The target is 4-phosphopantetheinyl transferase from Tetrasphaera.

Target sequence: MRIVVLGATPQGSGVALVRDALASPVARVTRLCPRCGSSRHGPVIATGVTPRHWVSVSHSPQATVVVLDTAGPVGVDIEPLDRADAAVLGQWTATEAALKATGRGLADDPDSVRLLEGDWAGDCLLEVPGPATPYRVRVTRVDVAGHAARVAQLIPALGAGRHTPRSG

Starting minibinder sequence: MKVKLTKKILARIIKRFLEDYDKLEDLEYIRIFKLKSPKSGKIYYPIQLVFKDGSSKIFFVKADKKR

In silico complex, binder last:
């Protein structure tokens, strides 16, 4: 897993940032909406590179985080610390990162995510509802100045994530 | 930040408390926040139940559509 922490970046810069981080002339980096197939919105994806890379990007007004991994789908979420209580932001960012790692637009309900192991303040194992079986997601705390930040990694299981793994 | 307390928010607080926790006398106060999912653009109200021992339980109430 590779984590790139940046300052403020322009709106919509996620494609360019991922392309720069991959530094591969054969990589194709675009957005892909899972609902409509458009490249004008939706999560950033990377294709055409070996080994396969899964990617996720999160922005705030003051920071941007890019995550890349070759082991499986990932998600990242950051929130400025002035937005709510630290415990609230910890649970929120962990939940949002996990939902992003599953790649499921229909499963974007933060209240459906369950804590299996660890705690919301630190590293934890989360469960996200899936179409057949639940997703298992490992979440780790990331140090980003002035932010609550979490990275999520989808844990492979029989059948989970096999059809439409995505980054973003 | 100000969050308007609606019947929906109050009902979800009461329902969640009764389902997930049965010791009302341990509750000290409730905090309500407003967060926007950067991915979906949807607004949520995190509800933090703060107990006398300093622990808390947190759950999220999705805001109604704008009208």

All structures and changes in binding described here are computational predictions, not experimental observations.

The first mutant changes binder Pro38 to Arg and is predicted to leave the stability of the complex about the same. The loop proline only grazes target Asp77, Glu79 and Glu96. Arginine forms a salt bridge with Glu79 and hydrogen bonds to the backbone of target His59 and Ile78, but it also brings its positive charge close to target Arg83. That repulsion may offset the new attractions. The starting sequence remains the working design.

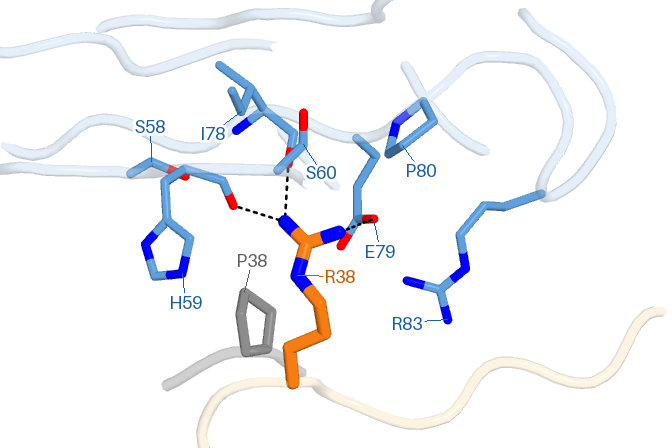
Binder Pro38 to Arg, with the old side chain in gray, the new one in orange, and target residues including His59, Ile78, Glu79 and Arg83 in blue. Here and below, any dashes link polar atoms that lie close in one sampled model; some don't hold up in repeat predictions, and the text doesn't count them.

Changing Met1 to Gly, at the binder's N-terminus, is predicted to stabilize the complex. Methionine makes only marginal contact with target Arg83, and glycine has no persistent contact with the target. Elsewhere, the salt bridge between binder Arg16 and target Asp111 disappears. These contacts do not explain the gain, although they suggest that this salt bridge is dispensable. The mutant becomes the working design.

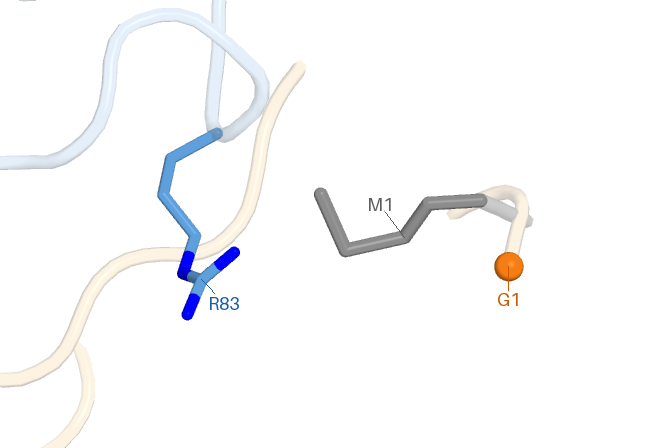
Binder Met1 to Gly, shown with target Arg83.

A double mutant, Ser37 to Arg with Pro46 to Ala, has little net effect on predicted stability. In the binder's second strand, Ser37 rests against target Trp92 and hydrogen bonds to Glu96. Arginine gives up the Trp92 contact, but lies against Glu96, forms a salt bridge with it and reaches the backbone of target Asp108. In the third strand, Pro46 sits against target Val88, which the smaller alanine scarcely reaches. Binder Leu35 also loses contact with target Leu89. Polar gains and packing losses may cancel, and neither substitution is kept.

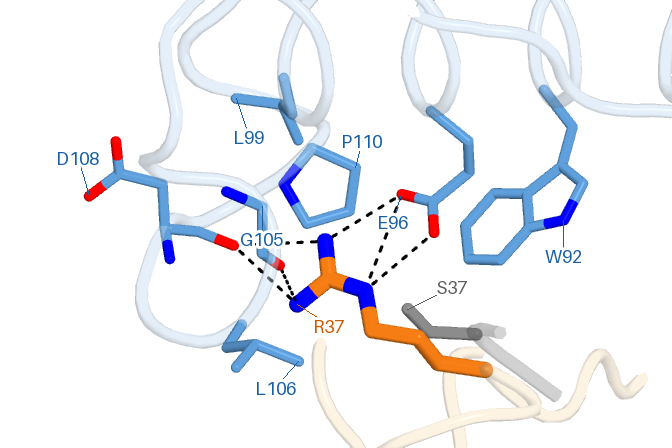
Binder Ser37 to Arg, with target residues including Trp92, Glu96 and Asp108.

With Ile58 changed to Val, the complex is predicted to be about as stable as with the working design. This fourth-strand isoleucine lies against Ala87, Val88 and Gln91 of a target helix, and makes a backbone hydrogen bond to Gln91. Valine, one carbon smaller, loses Ala87 but preserves the other interactions, so the Ala87 contact appears to contribute little. The working design keeps Ile58.

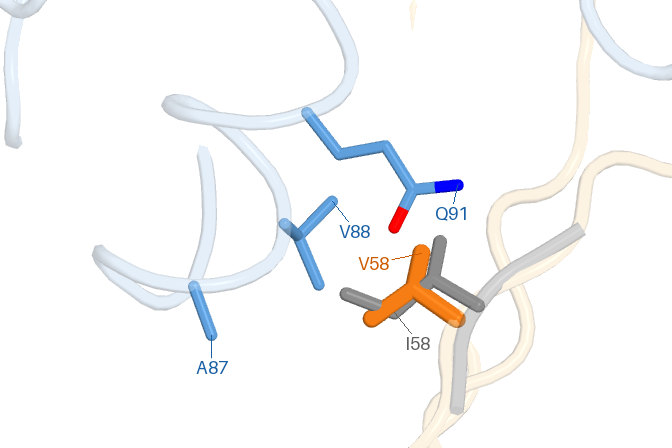
Binder Ile58 to Val, beside target Ala87, Val88 and Gln91.

Changing the same residue, Ile58, to Met is predicted to destabilize the complex greatly. Methionine still touches target Val88 and Gln91, but both the Ala87 contact and the backbone hydrogen bond to Gln91 are gone. Binder Gln48 loses its hydrogen bond and packing with target Asp85, and binder Arg16 replaces Arg12 as the salt-bridge partner of target Asp111. Isoleucine and valine branch at the beta carbon, a shape that favors strands, and the flexible, unbranched methionine may hold this strand less well against the helix. The substitution is discarded.

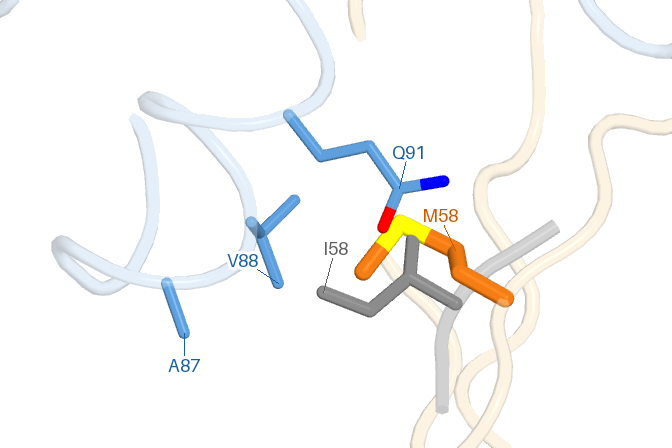
Binder Ile58 to Met, beside target Ala87, Val88 and Gln91.

The substitution of Phe60 to Ser is also predicted to destabilize the complex strongly. The phenylalanine ring, further along the fourth strand, contacts target Gln91, Trp92, Pro110 and Asp111. Serine retains the backbone hydrogen bond to Asp111 but none of the packing. The value of this position therefore seems to lie largely in the surface that the ring buries, which a small polar side chain cannot cover. Phe60 stays.

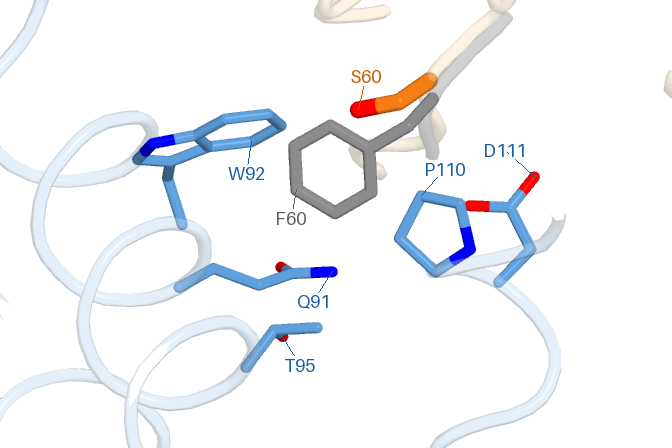
Binder Phe60 to Ser, with target residues including Gln91, Trp92, Pro110 and Asp111.

For Ser40 to Trp, the prediction is a large destabilization of the complex. The serine lies in the loop between the binder's second and third strands and has no lasting contact with the target. Tryptophan reaches target Leu99 and Gly105, and the salt bridge from binder Arg16 to target Asp111 returns, while binder Gln48 no longer lies against target Asp85. The added contacts do not account for the result. The bulky ring may strain the loop or shift the binder's seating, and it is not carried forward.

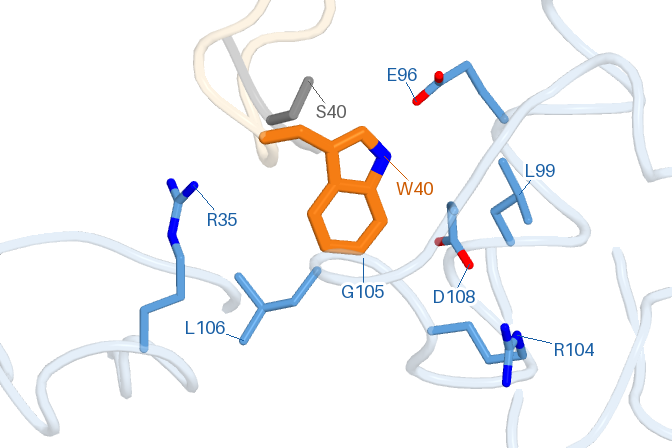
Binder Ser40 to Trp, with target residues including Leu99 and Gly105.

Combining Gln48 to Leu with Ile58 to Val neither stabilizes nor destabilizes the complex appreciably in the prediction. Gln48, in the third strand, hydrogen bonds to target Asp85 and lies against both Asp85 and Val88. Leucine cannot make that hydrogen bond and touches only Asp85. Valine here reproduces the contacts of Ile58, including the backbone hydrogen bond to target Gln91. Since valine alone is also neutral, the Gln48 hydrogen bond appears replaceable. The working design is unchanged.

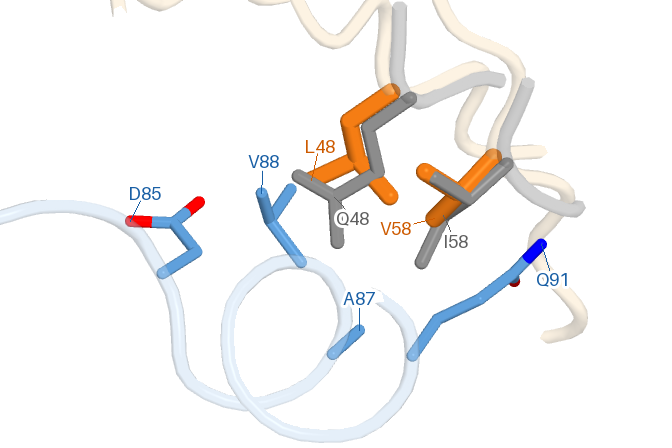
Binder Gln48 to Leu and Ile58 to Val, with target Asp85, Ala87, Val88 and Gln91.

The Ile58 to Leu mutant is predicted to destabilize the complex severely. Like methionine, leucine keeps contact with target Val88 and Gln91 but loses Ala87 and the backbone hydrogen bond. Binder Phe33 and Gln48 also cease to lie against target Asp85. Leucine has the same atoms as isoleucine but branches one carbon further out, so shape appears to matter more here than hydrophobicity. Only the beta-branched residues have preserved the backbone bond to Gln91, and Ile58 is retained.

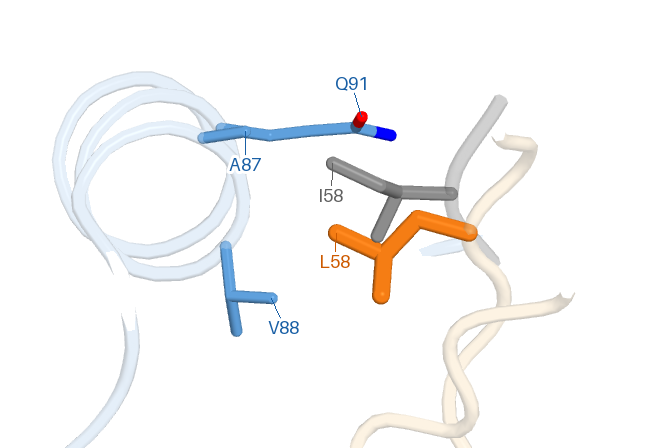
Binder Ile58 to Leu, beside target Ala87, Val88 and Gln91.

Pairing Leu5 to Ile with Ser37 to Arg leaves predicted stability essentially level. Binder position 5 lies in a loop and does not engage the target with either side chain. Arg37 keeps the serine's contact with target Trp92, adds Pro110, replaces the hydrogen bond to Glu96 with a salt bridge, and hydrogen bonds to the backbone of Gly105 and Asp108. The richer network yields no net gain in this pair, for reasons the contacts do not reveal. Neither substitution is adopted.

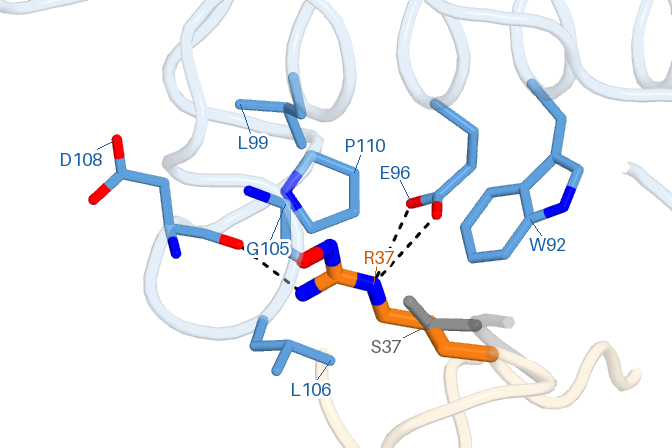
Binder Ser37 to Arg, with target residues including Trp92, Glu96, Gly105, Asp108 and Pro110.

A large predicted destabilization follows the change of Tyr44 to Leu. This third-strand tyrosine lies against target Trp92 and Pro110 and hydrogen bonds to the backbone of Asp108. Leucine keeps only the Trp92 contact. Binder Lys62 now touches target Pro110 and bonds to the backbone of Leu106 and Asp108, while binder Gln48 loses its packing with target Asp85. Lys62 apparently does not make up for the tyrosine, which in this design seems to help secure the target loop around Asp108. The working design keeps Tyr44.

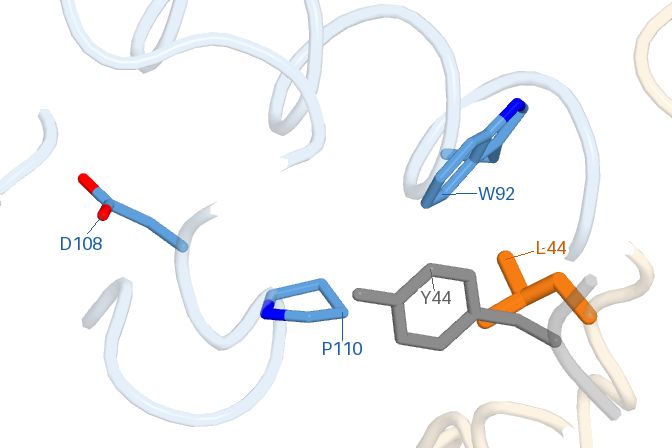
Binder Tyr44 to Leu, with target Trp92, Asp108 and Pro110.

Together, Ser40 to Lys and Ile58 to Tyr are predicted to destabilize the complex greatly. The mutant cannot be placed on the target with confidence, so no new contacts can be assigned. Tyrosine puts a large ring where binder Ile58 fits against target Ala87, Val88 and Gln91, and lysine adds length and charge at a loop position that had no regular target partner. Both positions have already proved sensitive, and either substitution could be responsible. Both are dropped.

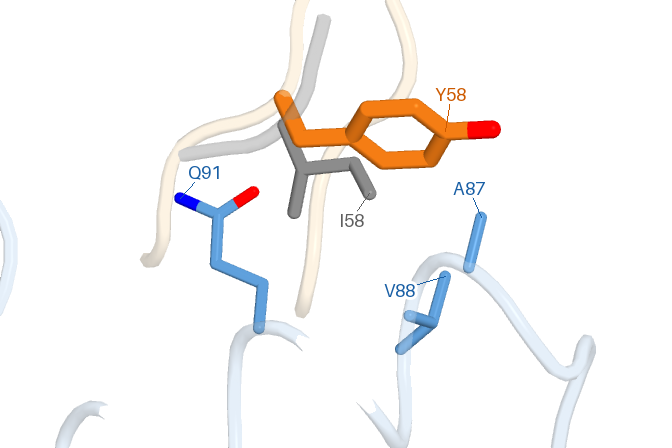
Binder Ile58 to Tyr, shown with target Ala87, Val88 and Gln91.

The change of Lys39 to Val is predicted to stabilize the complex. In the working design this loop lysine touches target Leu99, whereas valine sits against target Lys100 and Gly105. A compact, uncharged side chain may settle more readily on this surface, and it removes a positive charge from the vicinity of Lys100. The mutant becomes the working design.

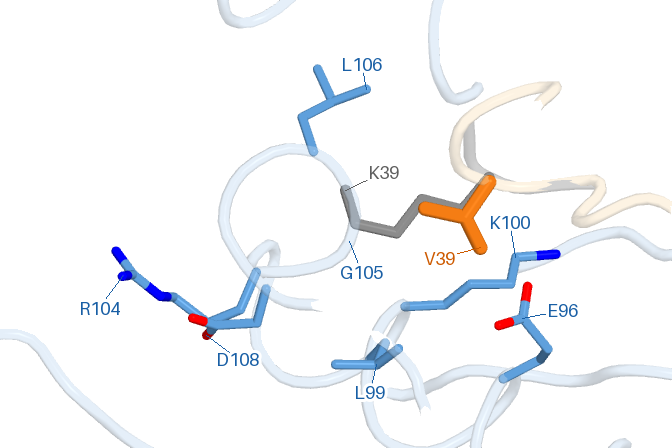
Binder Lys39 to Val, with target residues including Leu99, Lys100 and Gly105.

Introducing Tyr21 to Gly together with Ser37 to Arg is predicted to stabilize the complex further. Binder position 21, in a loop, has no sustained target contact before or after. Where Ser37 touches target Trp92 and hydrogen bonds to Glu96, arginine lies along Trp92, Glu96 and Pro110, forms a salt bridge with Glu96, and bonds to the backbone of Gly105 and Asp108. Binder Val39 moves from target Lys100 and Gly105 to Leu106. The arginine's long stem and charged tip suit this mixed surface, but both earlier mutants carrying it were neutral. The gain could thus depend on Gly21 or on the presence of Val39, and cannot be assigned to Arg37 alone. Both substitutions enter the working design.

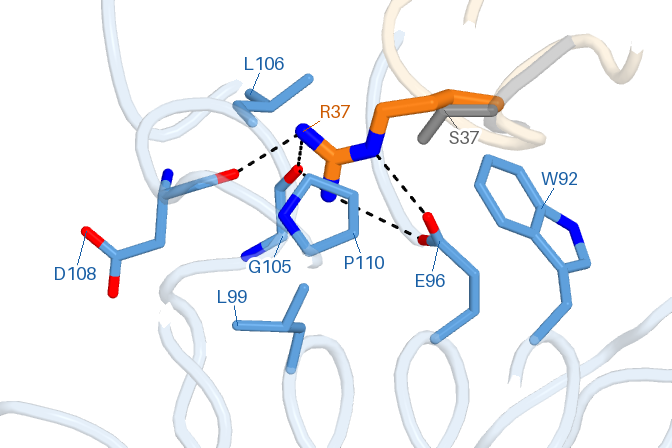
Binder Ser37 to Arg, with target residues including Trp92, Glu96, Gly105, Leu106, Asp108 and Pro110.

At the binder's C-terminus, Arg67 to Asn makes no appreciable difference to predicted stability. Neither side chain holds a contact with the target, consistent with a terminal charge that contributes little to the interface. Arg67 remains.

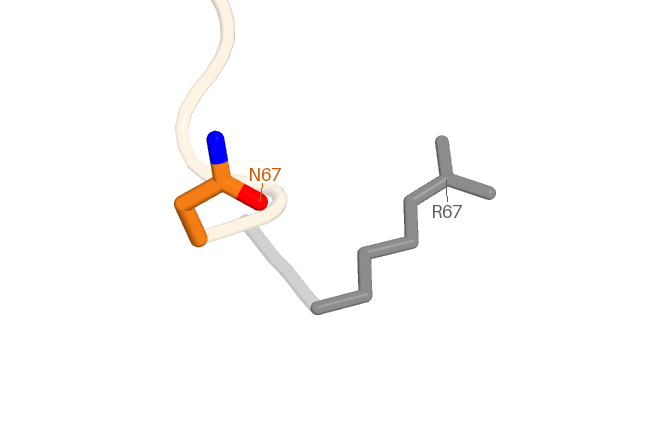
Binder Arg67 to Asn, with the old binder overlaid on the new pose and no target residue near enough to be drawn.

The Tyr44 to Asn mutant is predicted to form a complex about as stable as that of the working design. Asparagine keeps the contact with target Trp92 and loses Pro110, while binder Val39 regains target Lys100. This tolerance contrasts with the earlier leucine mutant, but the background has changed. Tyr44 no longer hydrogen bonds to target Asp108, and binder Arg37 now reaches both that backbone and Pro110, which may make the ring less necessary. Asparagine might also simply suit the site better than leucine. The substitution is not kept.

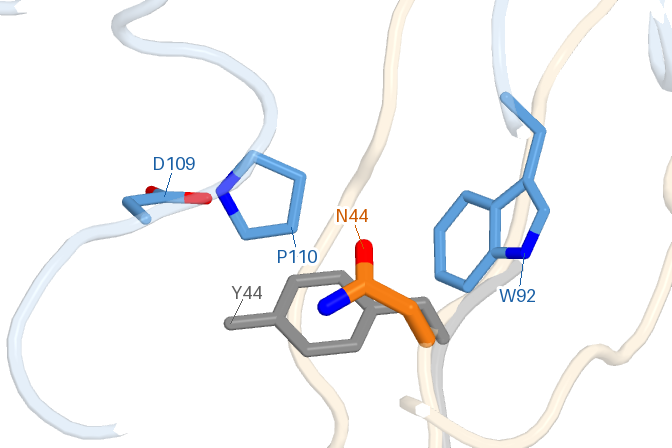
Binder Tyr44 to Asn, with target Trp92, Asp109 and Pro110.

The pair Leu35 to Trp and Ser40 to Leu is predicted to destabilize the complex sharply. Leu35, in the second strand, contacts target Leu89 and Trp92, and tryptophan extends this to Arg83, Ala84 and Val88. Leu40 rests against target Leu106, which the serine only brushes. However, binder Phe33 loses target Asp85, and binder Arg37 loses both target Pro110 and its hydrogen bond to the Asp108 backbone. The added bulk may push established contacts apart, though the two substitutions cannot be separated. Neither is carried forward.

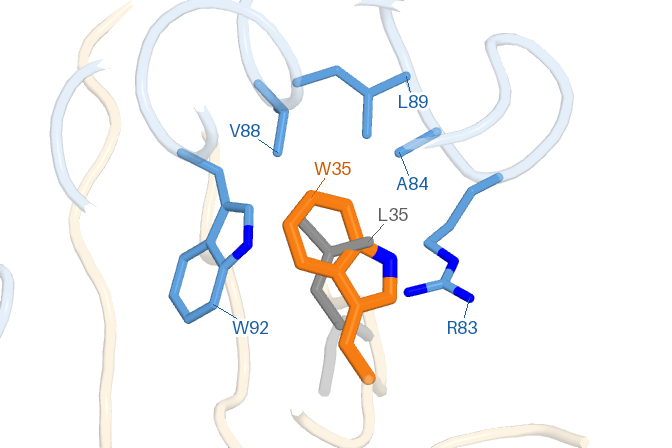
Binder Leu35 to Trp, with target Arg83, Ala84, Val88, Leu89 and Trp92.

Changing Val39 to Trp is predicted to destabilize the complex. Tryptophan keeps the valine's contact with target Leu106 and adds target Pro43, Lys100 and Gly105, but the neighboring binder Pro38 loses its contact with target Glu96. Accommodating the ring may displace the loop. Valine is favored over both lysine and tryptophan, which suggests that a compact side chain fits best, and it is retained.

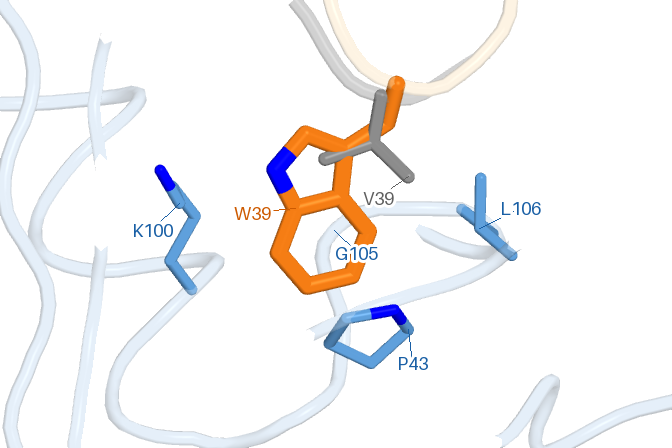
Binder Val39 to Trp, with target Pro43, Lys100, Gly105 and Leu106.

The best design overall carries Met1 to Gly, Tyr21 to Gly, Ser37 to Arg and Lys39 to Val. It is predicted to form a much more stable complex than the starting design, and its interface is modelled with confidence.

Final minibinder sequence: GKVKLTKKILARIIKRFLEDGDKLEDLEYIRIFKLKRPVSGKIYYPIQLVFKDGSSKIFFVKADKKR

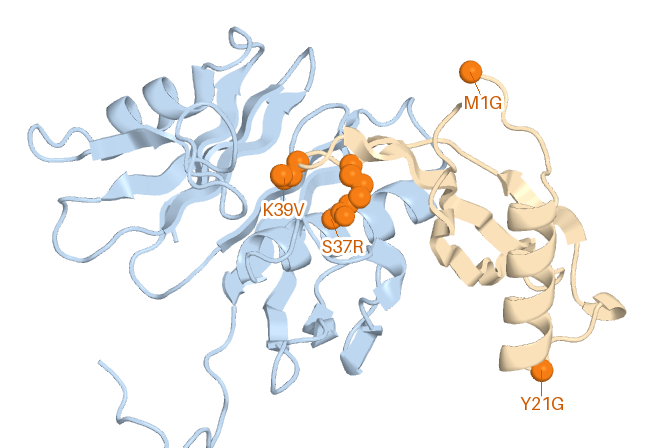
The final complex, with the target in pale blue, the binder in pale orange and the side chains that differ from the start as orange spheres.

For this target, the predictions favor a binder whose strands fit closely against the helical surface around target Val88, Gln91 and Trp92 and the neighboring Pro110. The clearest preferences are for a large hydrophobic ring at binder position 60, as phenylalanine provides, and a beta-branched isoleucine or valine at 58 that preserves the backbone hydrogen bond to target Gln91. Binder Phe33, Leu35, Pro46 and Tyr44 extend the packing, although asparagine is tolerated at 44 in a design containing Arg37. At the edges, binder Arg12 and Arg31 pair with target Asp111 and Asp85, respectively, and binder Gln48 or a leucine in its place rests against Asp85. Arginine at binder position 37 links target Glu96 to the backbone of Gly105 and Asp108, though its benefit is seen only alongside Gly21 and Val39. The adjoining binder loop does best with a compact hydrophobic residue at 39 and the small serine at 40, and glycine is favored over methionine at the N-terminus.

The predictions argue against leucine or methionine at binder position 58, serine at 60, tryptophan at 39 or 40, and leucine at 44, at least without Arg37. Tyrosine at 58, tryptophan at 35, and lysine or leucine at 40 are suspect, but appear only in double mutants. Extra contacts from a bulkier side chain are not favored when they come at the expense of the existing fit.